The target is a VOC family protein.

Target sequence: MIGLGNNVHVFAKPHRREAMRHLFEDLLQCGPVVTIEHPGMAEPMLIVRFPEGGSLSIEFTPDASDSEEPRLATWLELRTQEPITAIDALRSARIREVKHPGHPFYFMAPGGLVFTIVSATP

Starting binder sequence: GFEELRKEFKAIMSGKKTPNYKELGEKGIKQYEETKKNFDKYSKEEAKKRLRVILNVAFYLEQTDEISPEMRAELKKLEDEAWDLLAEARAR

Every structure and every change in binding described here comes from a computer's assessment of predicted interfaces, and none has been measured.

Problem. Phe9, in the binder's first helix, has no steady contact with the target. Is p.Phe9Tyr harmful or helpful to the complex?

Solution. Helpful, by a large predicted margin. Tyr9 rests against target Gln81 and hydrogen-bonds to its backbone, while binder Asn56 gains a hydrogen bond to target Glu82. The added hydroxyl probably gives an idle ring a way to anchor itself to this loop. This mutant becomes the parent, the design on which further mutations are made.

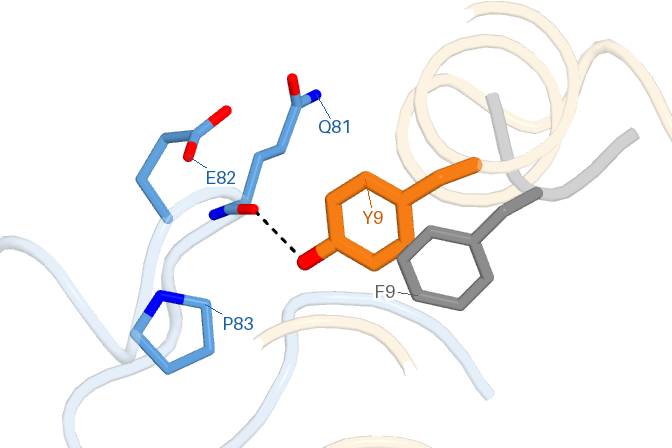
The p.Phe9Tyr site beside target Gln81, Glu82 and Pro83, with the old side chain gray, the new one orange and target residues blue. In every panel, a dashed line is a polar contact in that particular model; the text follows the consensus of the predictions, so the two can differ.

Problem. Binder Gly15 lies in a loop with no lasting target contact, and Arg52, in the third helix, only grazes target Ile84 and Thr85 in the parent. Is complex formation favoured or disfavoured by p.Gly15Leu + p.Arg52Ile?

Solution. Favoured, the prediction says, and both mutations are carried forward. Ile52 packs against target Ile84, Leu15 just brushes target Thr121, and binder Tyr60 gains a hydrogen bond to the backbone of target Pro122. A nonpolar neighbour plausibly suits Ile84 better than a charged one, although neither mutation is tested alone.

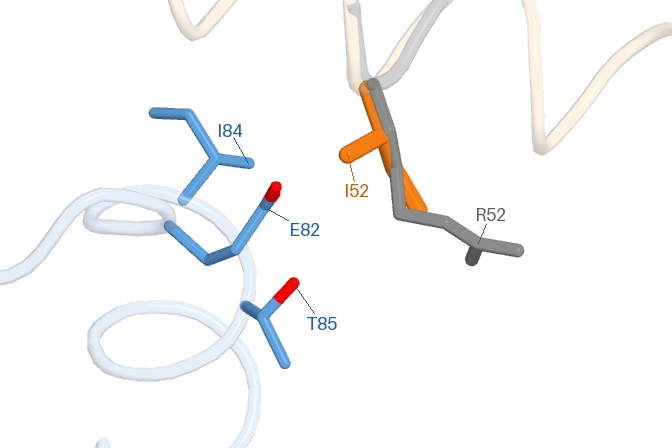
The p.Arg52Ile site with target Glu82, Ile84 and Thr85.

Problem. Glu62, in the binder's third helix, scarcely reaches target Pro104, while Arg90, in the fourth, forms a salt bridge with target Asp88. Should p.Glu62Leu + p.Arg90Lys go into the affinity-maturation round?

Solution. Yes; it is predicted to boost binding, and this mutant is the new parent. Lys90 keeps the salt bridge and adds a hydrogen bond to target Ser92. Leu62 settles against target His103, as do binder Phe59 and Gln63, and binder Met13 picks up target Ala120. The gain could come from covering the histidine ring, from the extra hydrogen bond, or from both.

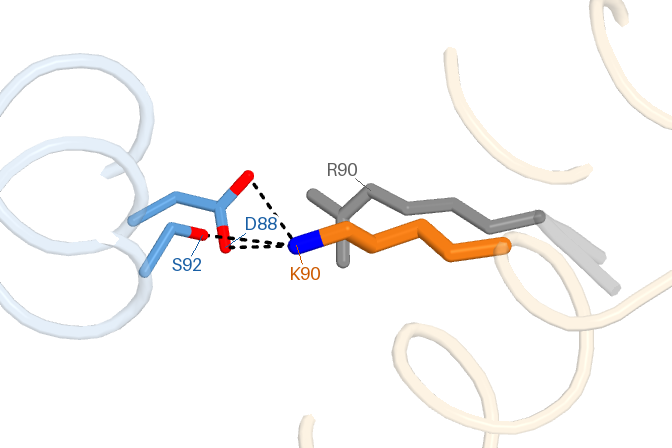
The p.Arg90Lys site with target Asp88 and Ser92.

Problem. Asn56, in the binder's third helix, lies against target Pro83 and Ile84 and hydrogen-bonds to Glu82 and the Ile84 backbone. Binder Lys90 holds target Asp88 and Ser92. Is the p.Asn56Ser + p.Lys90Arg mutant a stronger or weaker binder than the parent?

Solution. Much weaker, as modelled, so the parent stays. Ser56 hardly meets target Ile84, and Arg90 retains the salt bridge without the bond to Ser92. Serine seems too short to replace asparagine's amide, though the return to arginine may share the blame.

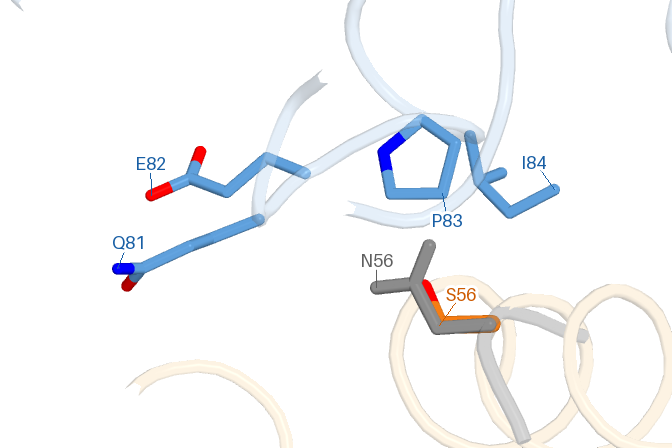
The p.Asn56Ser site with target Gln81, Glu82, Pro83 and Ile84.

Problem. Leu55, in the binder's third helix, leans on target Ile84. Should we be worried or relaxed about p.Leu55Ile?

Solution. Worried; binding is predicted to worsen, and leucine is retained. Ile55 still meets Ile84, but binder Phe59, Leu62 and Gln63 all lose target His103. Branching closer to the backbone may alter how the helix sits, so that even an isomer can disturb contacts a turn or two away.

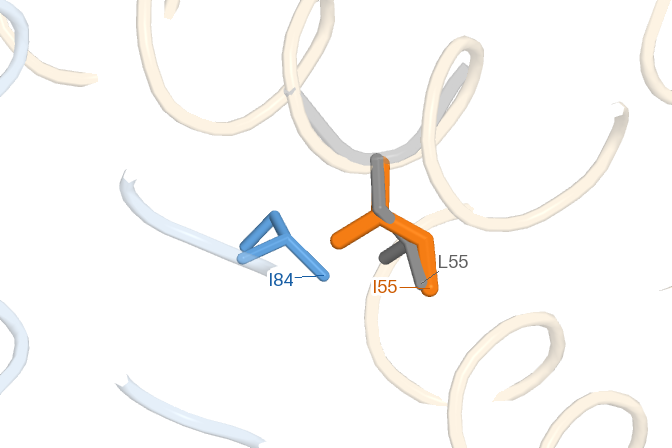
The p.Leu55Ile site with target Ile84.

Problem. Phe59, in the binder's third helix, nestles among target Pro83, Ile84, Ile87, His103, Pro104, Phe105 and Val118. Does p.Phe59Tyr help or harm the complex?

Solution. Neither; it is computed to be roughly neutral, and the parent keeps phenylalanine. Tyr59 preserves much of the packing and hydrogen-bonds to the backbones of target Phe105 and Ile117, but gives up Pro104 and Val118. The new bonds may only repay the lost packing and the cost of taking a hydroxyl out of water.

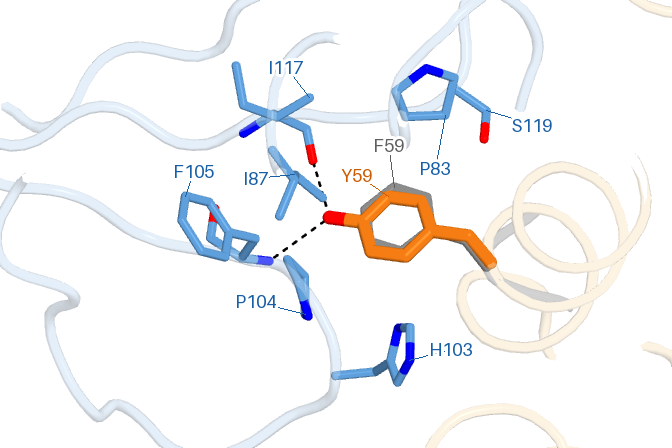
The p.Phe59Tyr site with target Pro83, Ile87, His103, Pro104, Phe105 and Ile117.

Problem. Binder Asn56 bonds to target Glu82 and Ile84, one turn from where Phe59 fills the patch around target Ile87 and Phe105. Does p.Asn56Gln + p.Phe59Ile favour or disfavour complex formation?

Solution. It strongly disfavours it in the prediction, and the pair is dropped. No reliable bound arrangement emerges, so there are no new contacts to read. A longer amide might miss its partners, and isoleucine lacks the ring's broad face, but these are conjectures.

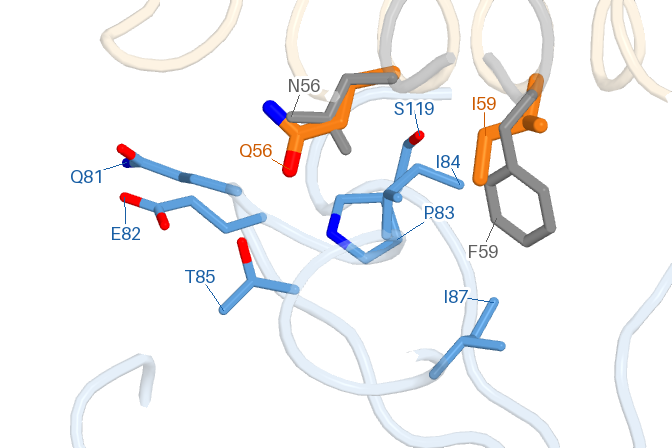
The p.Asn56Gln + p.Phe59Ile sites with target Glu82, Pro83, Ile84 and Ile87.

Problem. Binder Leu55 touches target Ile84, and binder Leu62 touches target His103. Does p.Leu55Val + p.Leu62Thr belong in an affinity-maturation round?

Solution. No; it is expected to undermine binding severely. Val55 still reaches Ile84, but Thr62 has no stable partner, and binder Phe59 and Gln63 also let go of His103. Both replacements are shorter, beta-branched and less at home in a helix than leucine, so either could loosen this face.

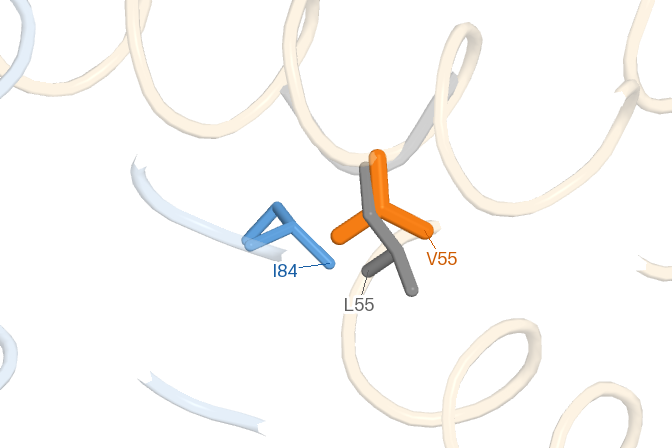
The p.Leu55Val site with target Ile84.

Problem. Trp83, in the binder's fourth helix, spans target Ile84, Ile87, Asp88 and Arg91, sharing Ile84 with binder Leu55. Does p.Leu55Met + p.Trp83Phe bind more strongly or more weakly than the parent?

Solution. More weakly, by prediction, so neither mutation is kept. Met55 stays on Ile84, and Phe83 holds the tryptophan's partners except Asp88. The smaller ring probably covers the target helix less fully, although methionine's flexibility could also carry a cost.

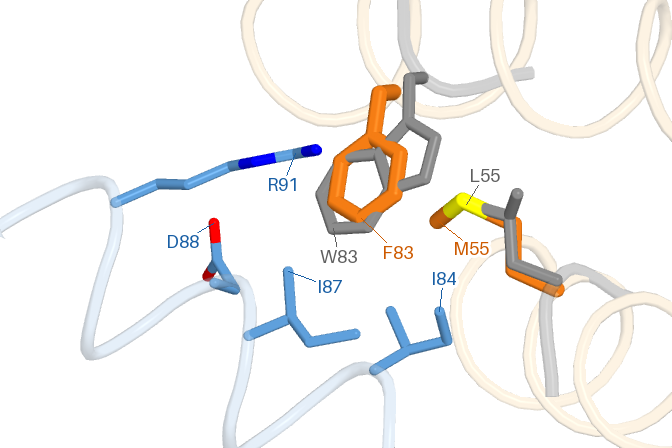
The p.Leu55Met + p.Trp83Phe sites with target Ile84, Ile87, Asp88 and Arg91.

Problem. Binder Asn56 engages target Glu82, Pro83 and Ile84, and Glu79, in the binder's fourth helix, hydrogen-bonds to target His103. Is p.Asn56Thr + p.Glu79Tyr cause for concern or for optimism?

Solution. Concern; predicted binding is far worse, and the parent stands. The mutant cannot be placed on the target with confidence, so contacts offer no explanation. Changing the reach and chemistry of two hydrogen-bonding side chains may remove two anchors at once.

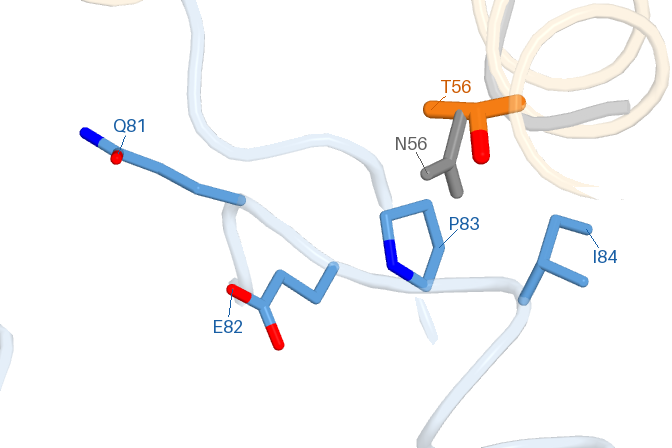
The p.Asn56Thr site with target Gln81, Glu82, Pro83 and Ile84.

Problem. Binder Lys90 pairs with target Asp88 and hydrogen-bonds to Ser92. Is p.Lys90Tyr helpful or harmful to the complex?

Solution. Very harmful in the model, so lysine remains. Tyr90 makes neither interaction and instead lies against target Pro32, outside the parent's site, which suggests a shifted binding arrangement. Lysine and arginine can both bridge to Asp88, whereas tyrosine cannot, so this single mutation argues for a positive charge here.

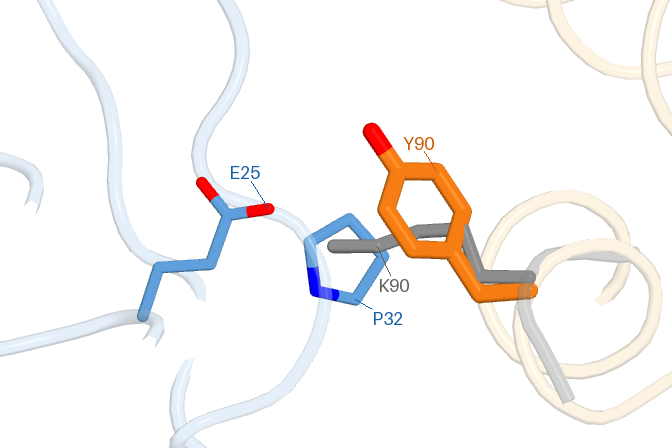
The p.Lys90Tyr site with target Glu25 and Pro32, the parent binder overlaid on the mutant's pose.

Problem. Met13, in the binder's first helix, lies across target Gln81, Ser119, Ala120 and Thr121, while binder Leu62 covers target His103. Is association favoured or disfavoured by p.Met13Arg + p.Leu62Glu?

Solution. Heavily disfavoured, as computed, and the mutant is set aside. Arg13 keeps only Gln81 and forms a salt bridge with target Glu82, while Glu62 sits on target Pro104. Binder Tyr9 and Asn56 lose their hydrogen bonds to Gln81 and Glu82, respectively. The new salt bridge may disrupt a more valuable network, though the loss of Leu62 could matter too.

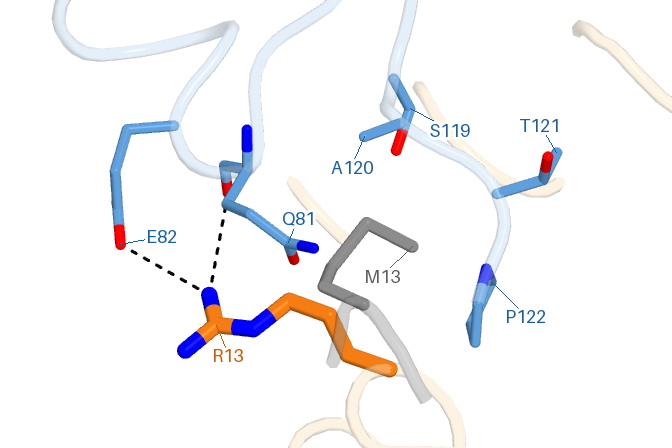
The p.Met13Arg site with target Gln81, Glu82, Ser119, Ala120 and Thr121.

Problem. Binder Phe59 occupies the target's nonpolar patch, and its neighbour Tyr60 rests along target Ser119, Thr121 and Pro122, bonding to the proline's backbone. Should p.Phe59Ala + p.Tyr60Asn be taken into affinity maturation?

Solution. No; predicted binding falls sharply. The calculation finds no trustworthy placement for the binder. Removing two adjacent rings presumably strips away much of the packing surface, but their separate contributions cannot be told apart.

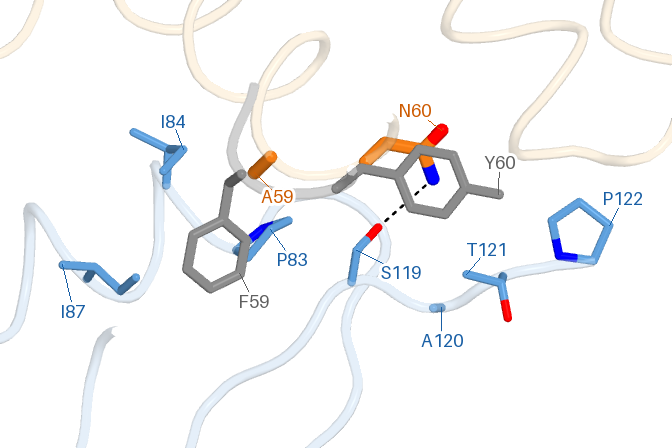
The p.Phe59Ala + p.Tyr60Asn sites with target Pro83, Ile84, Ile87, Ser119, Thr121 and Pro122.

Problem. Binder Met13 links target Gln81 with the stretch from Ser119 to Thr121, and binder Glu79 bonds to target His103. Is p.Met13Gln + p.Glu79Thr stronger or weaker than the parent?

Solution. Weaker in the prediction, and it is not adopted. Gln13 keeps Gln81 and makes hydrogen bonds with target Ala120 and Thr121. Thr79, however, has no steady partner, and binder Phe59, Leu62 and Gln63 all part from His103. The added hydrogen bonds apparently fail to offset the lost packing and the release of the histidine.

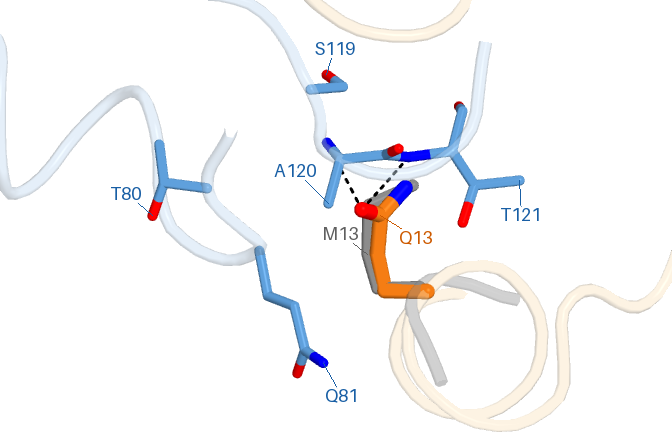
The p.Met13Gln site with target Gln81, Ser119, Ala120 and Thr121.

Problem. Binder Tyr60 lines the target's C-terminal end. Gln63, on the same helix, touches target His103 and Val118 and hydrogen-bonds to both the side chain and backbone of Ser119. Should p.Tyr60Gln + p.Gln63Trp reassure us or worry us?

Solution. It should worry us; binding is predicted to worsen greatly, and the parent is unchanged. Gln60 bonds to target Thr121 and Pro122 without the ring's packing. Trp63 lies on target His103, Pro104 and Val118 without bonding to Ser119, and binder Phe59 loses His103 and Pro104. The bulky indole may crowd Phe59, adding to the losses at both mutated positions.

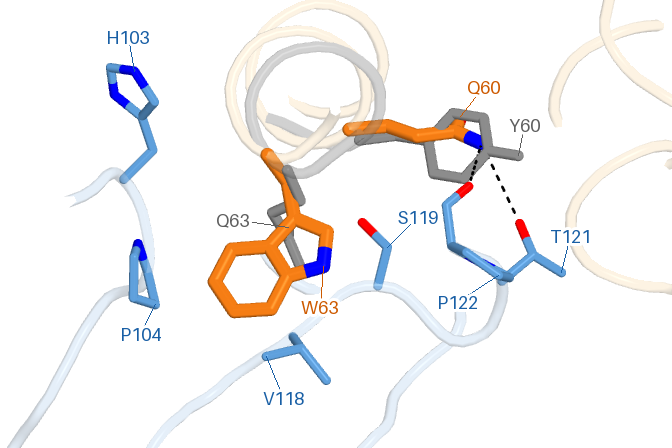
The p.Tyr60Gln + p.Gln63Trp sites with target His103, Pro104, Val118, Ser119, Thr121 and Pro122.

Problem. Binder Phe59 sits amid target Ile84, Ile87, Phe105 and their neighbours, whereas Asp80, in the binder's fourth helix, makes no persistent target contact. Is the complex harmed or helped by p.Phe59Tyr + p.Asp80Glu?

Solution. Neither; the modelled effect is about neutral, so the parent is retained. Tyr59 again bonds to the backbone of target Ile117, this time losing His103 and Val118, and Glu80 remains unengaged. Tyrosine once more seems an even trade for phenylalanine.

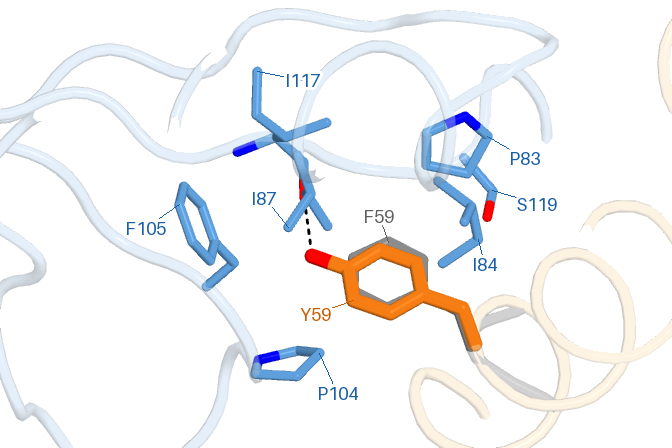
The p.Phe59Tyr site with target Pro83, Ile84, Ile87, Pro104, Phe105 and Ile117.

Problem. Binder Leu62 and Glu79 both meet target His103, one by packing and the other by a hydrogen bond. Is complex formation favoured or disfavoured by p.Leu62Tyr + p.Glu79Pro?

Solution. Disfavoured, according to the prediction, and neither mutation is kept. Neither new residue holds a target contact, and binder Phe59 and Gln63 lose His103 as well. Tyrosine may fit poorly in leucine's place, while proline cannot replace glutamate's hydrogen bond and may distort the fourth helix.

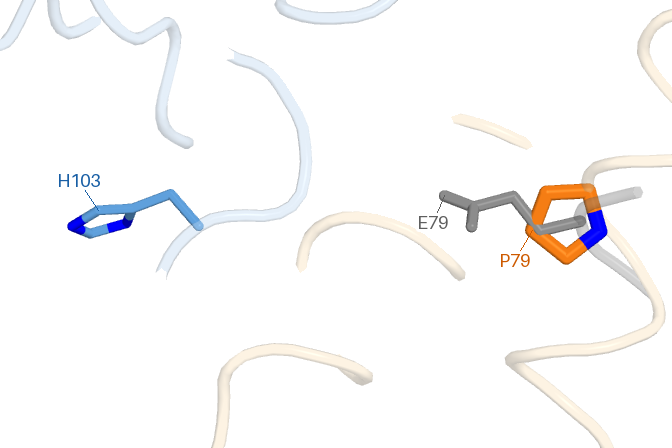
The p.Glu79Pro site with target His103.

The best design overall is therefore the third mutant, carrying p.Phe9Tyr + p.Gly15Leu + p.Arg52Ile + p.Glu62Leu + p.Arg90Lys. Its interface is modelled with confidence, and it is predicted to bind far better than the starting design.

Final binder sequence: GFEELRKEYKAIMSLKKTPNYKELGEKGIKQYEETKKNFDKYSKEEAKKRLIVILNVAFYLLQTDEISPEMRAELKKLEDEAWDLLAEAKAR

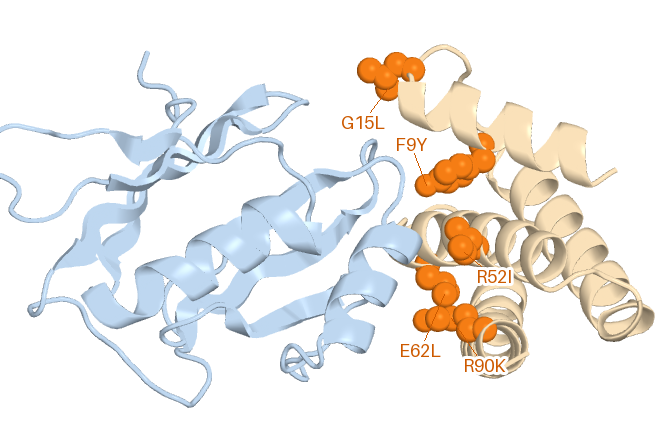
The whole final complex, with the target pale blue, the binder pale orange and side chains that differ from the start as orange spheres.

What, then, does this target want from a binder? The predictions favour a nonpolar centre: phenylalanine or tyrosine at binder position 59, with Ile52, Leu55 and Trp83 gathered around target Ile84. They also favour keeping target His103 engaged through binder Leu62 and Glu79, and covering the target's C-terminal stretch with binder Met13 and Tyr60.

Around that centre, they favour polar groups of the proper reach: binder Tyr9 for the backbone of target Gln81, Asn56 for target Glu82 and Ile84, Gln63 for target Ser119, and a positive charge at position 90 for target Asp88. The evidence is most direct at binder positions 9, 55, 59 and 90, where mutations are tested alone.

On the binder, the predictions discourage beta-branching at 55, giving up the charge at 90 and, less separably, replacing Asn56 or Leu62 or shrinking the rings at 59, 60 and 83. They also discourage buying a new hydrogen bond or salt bridge at the price of the contacts already around it.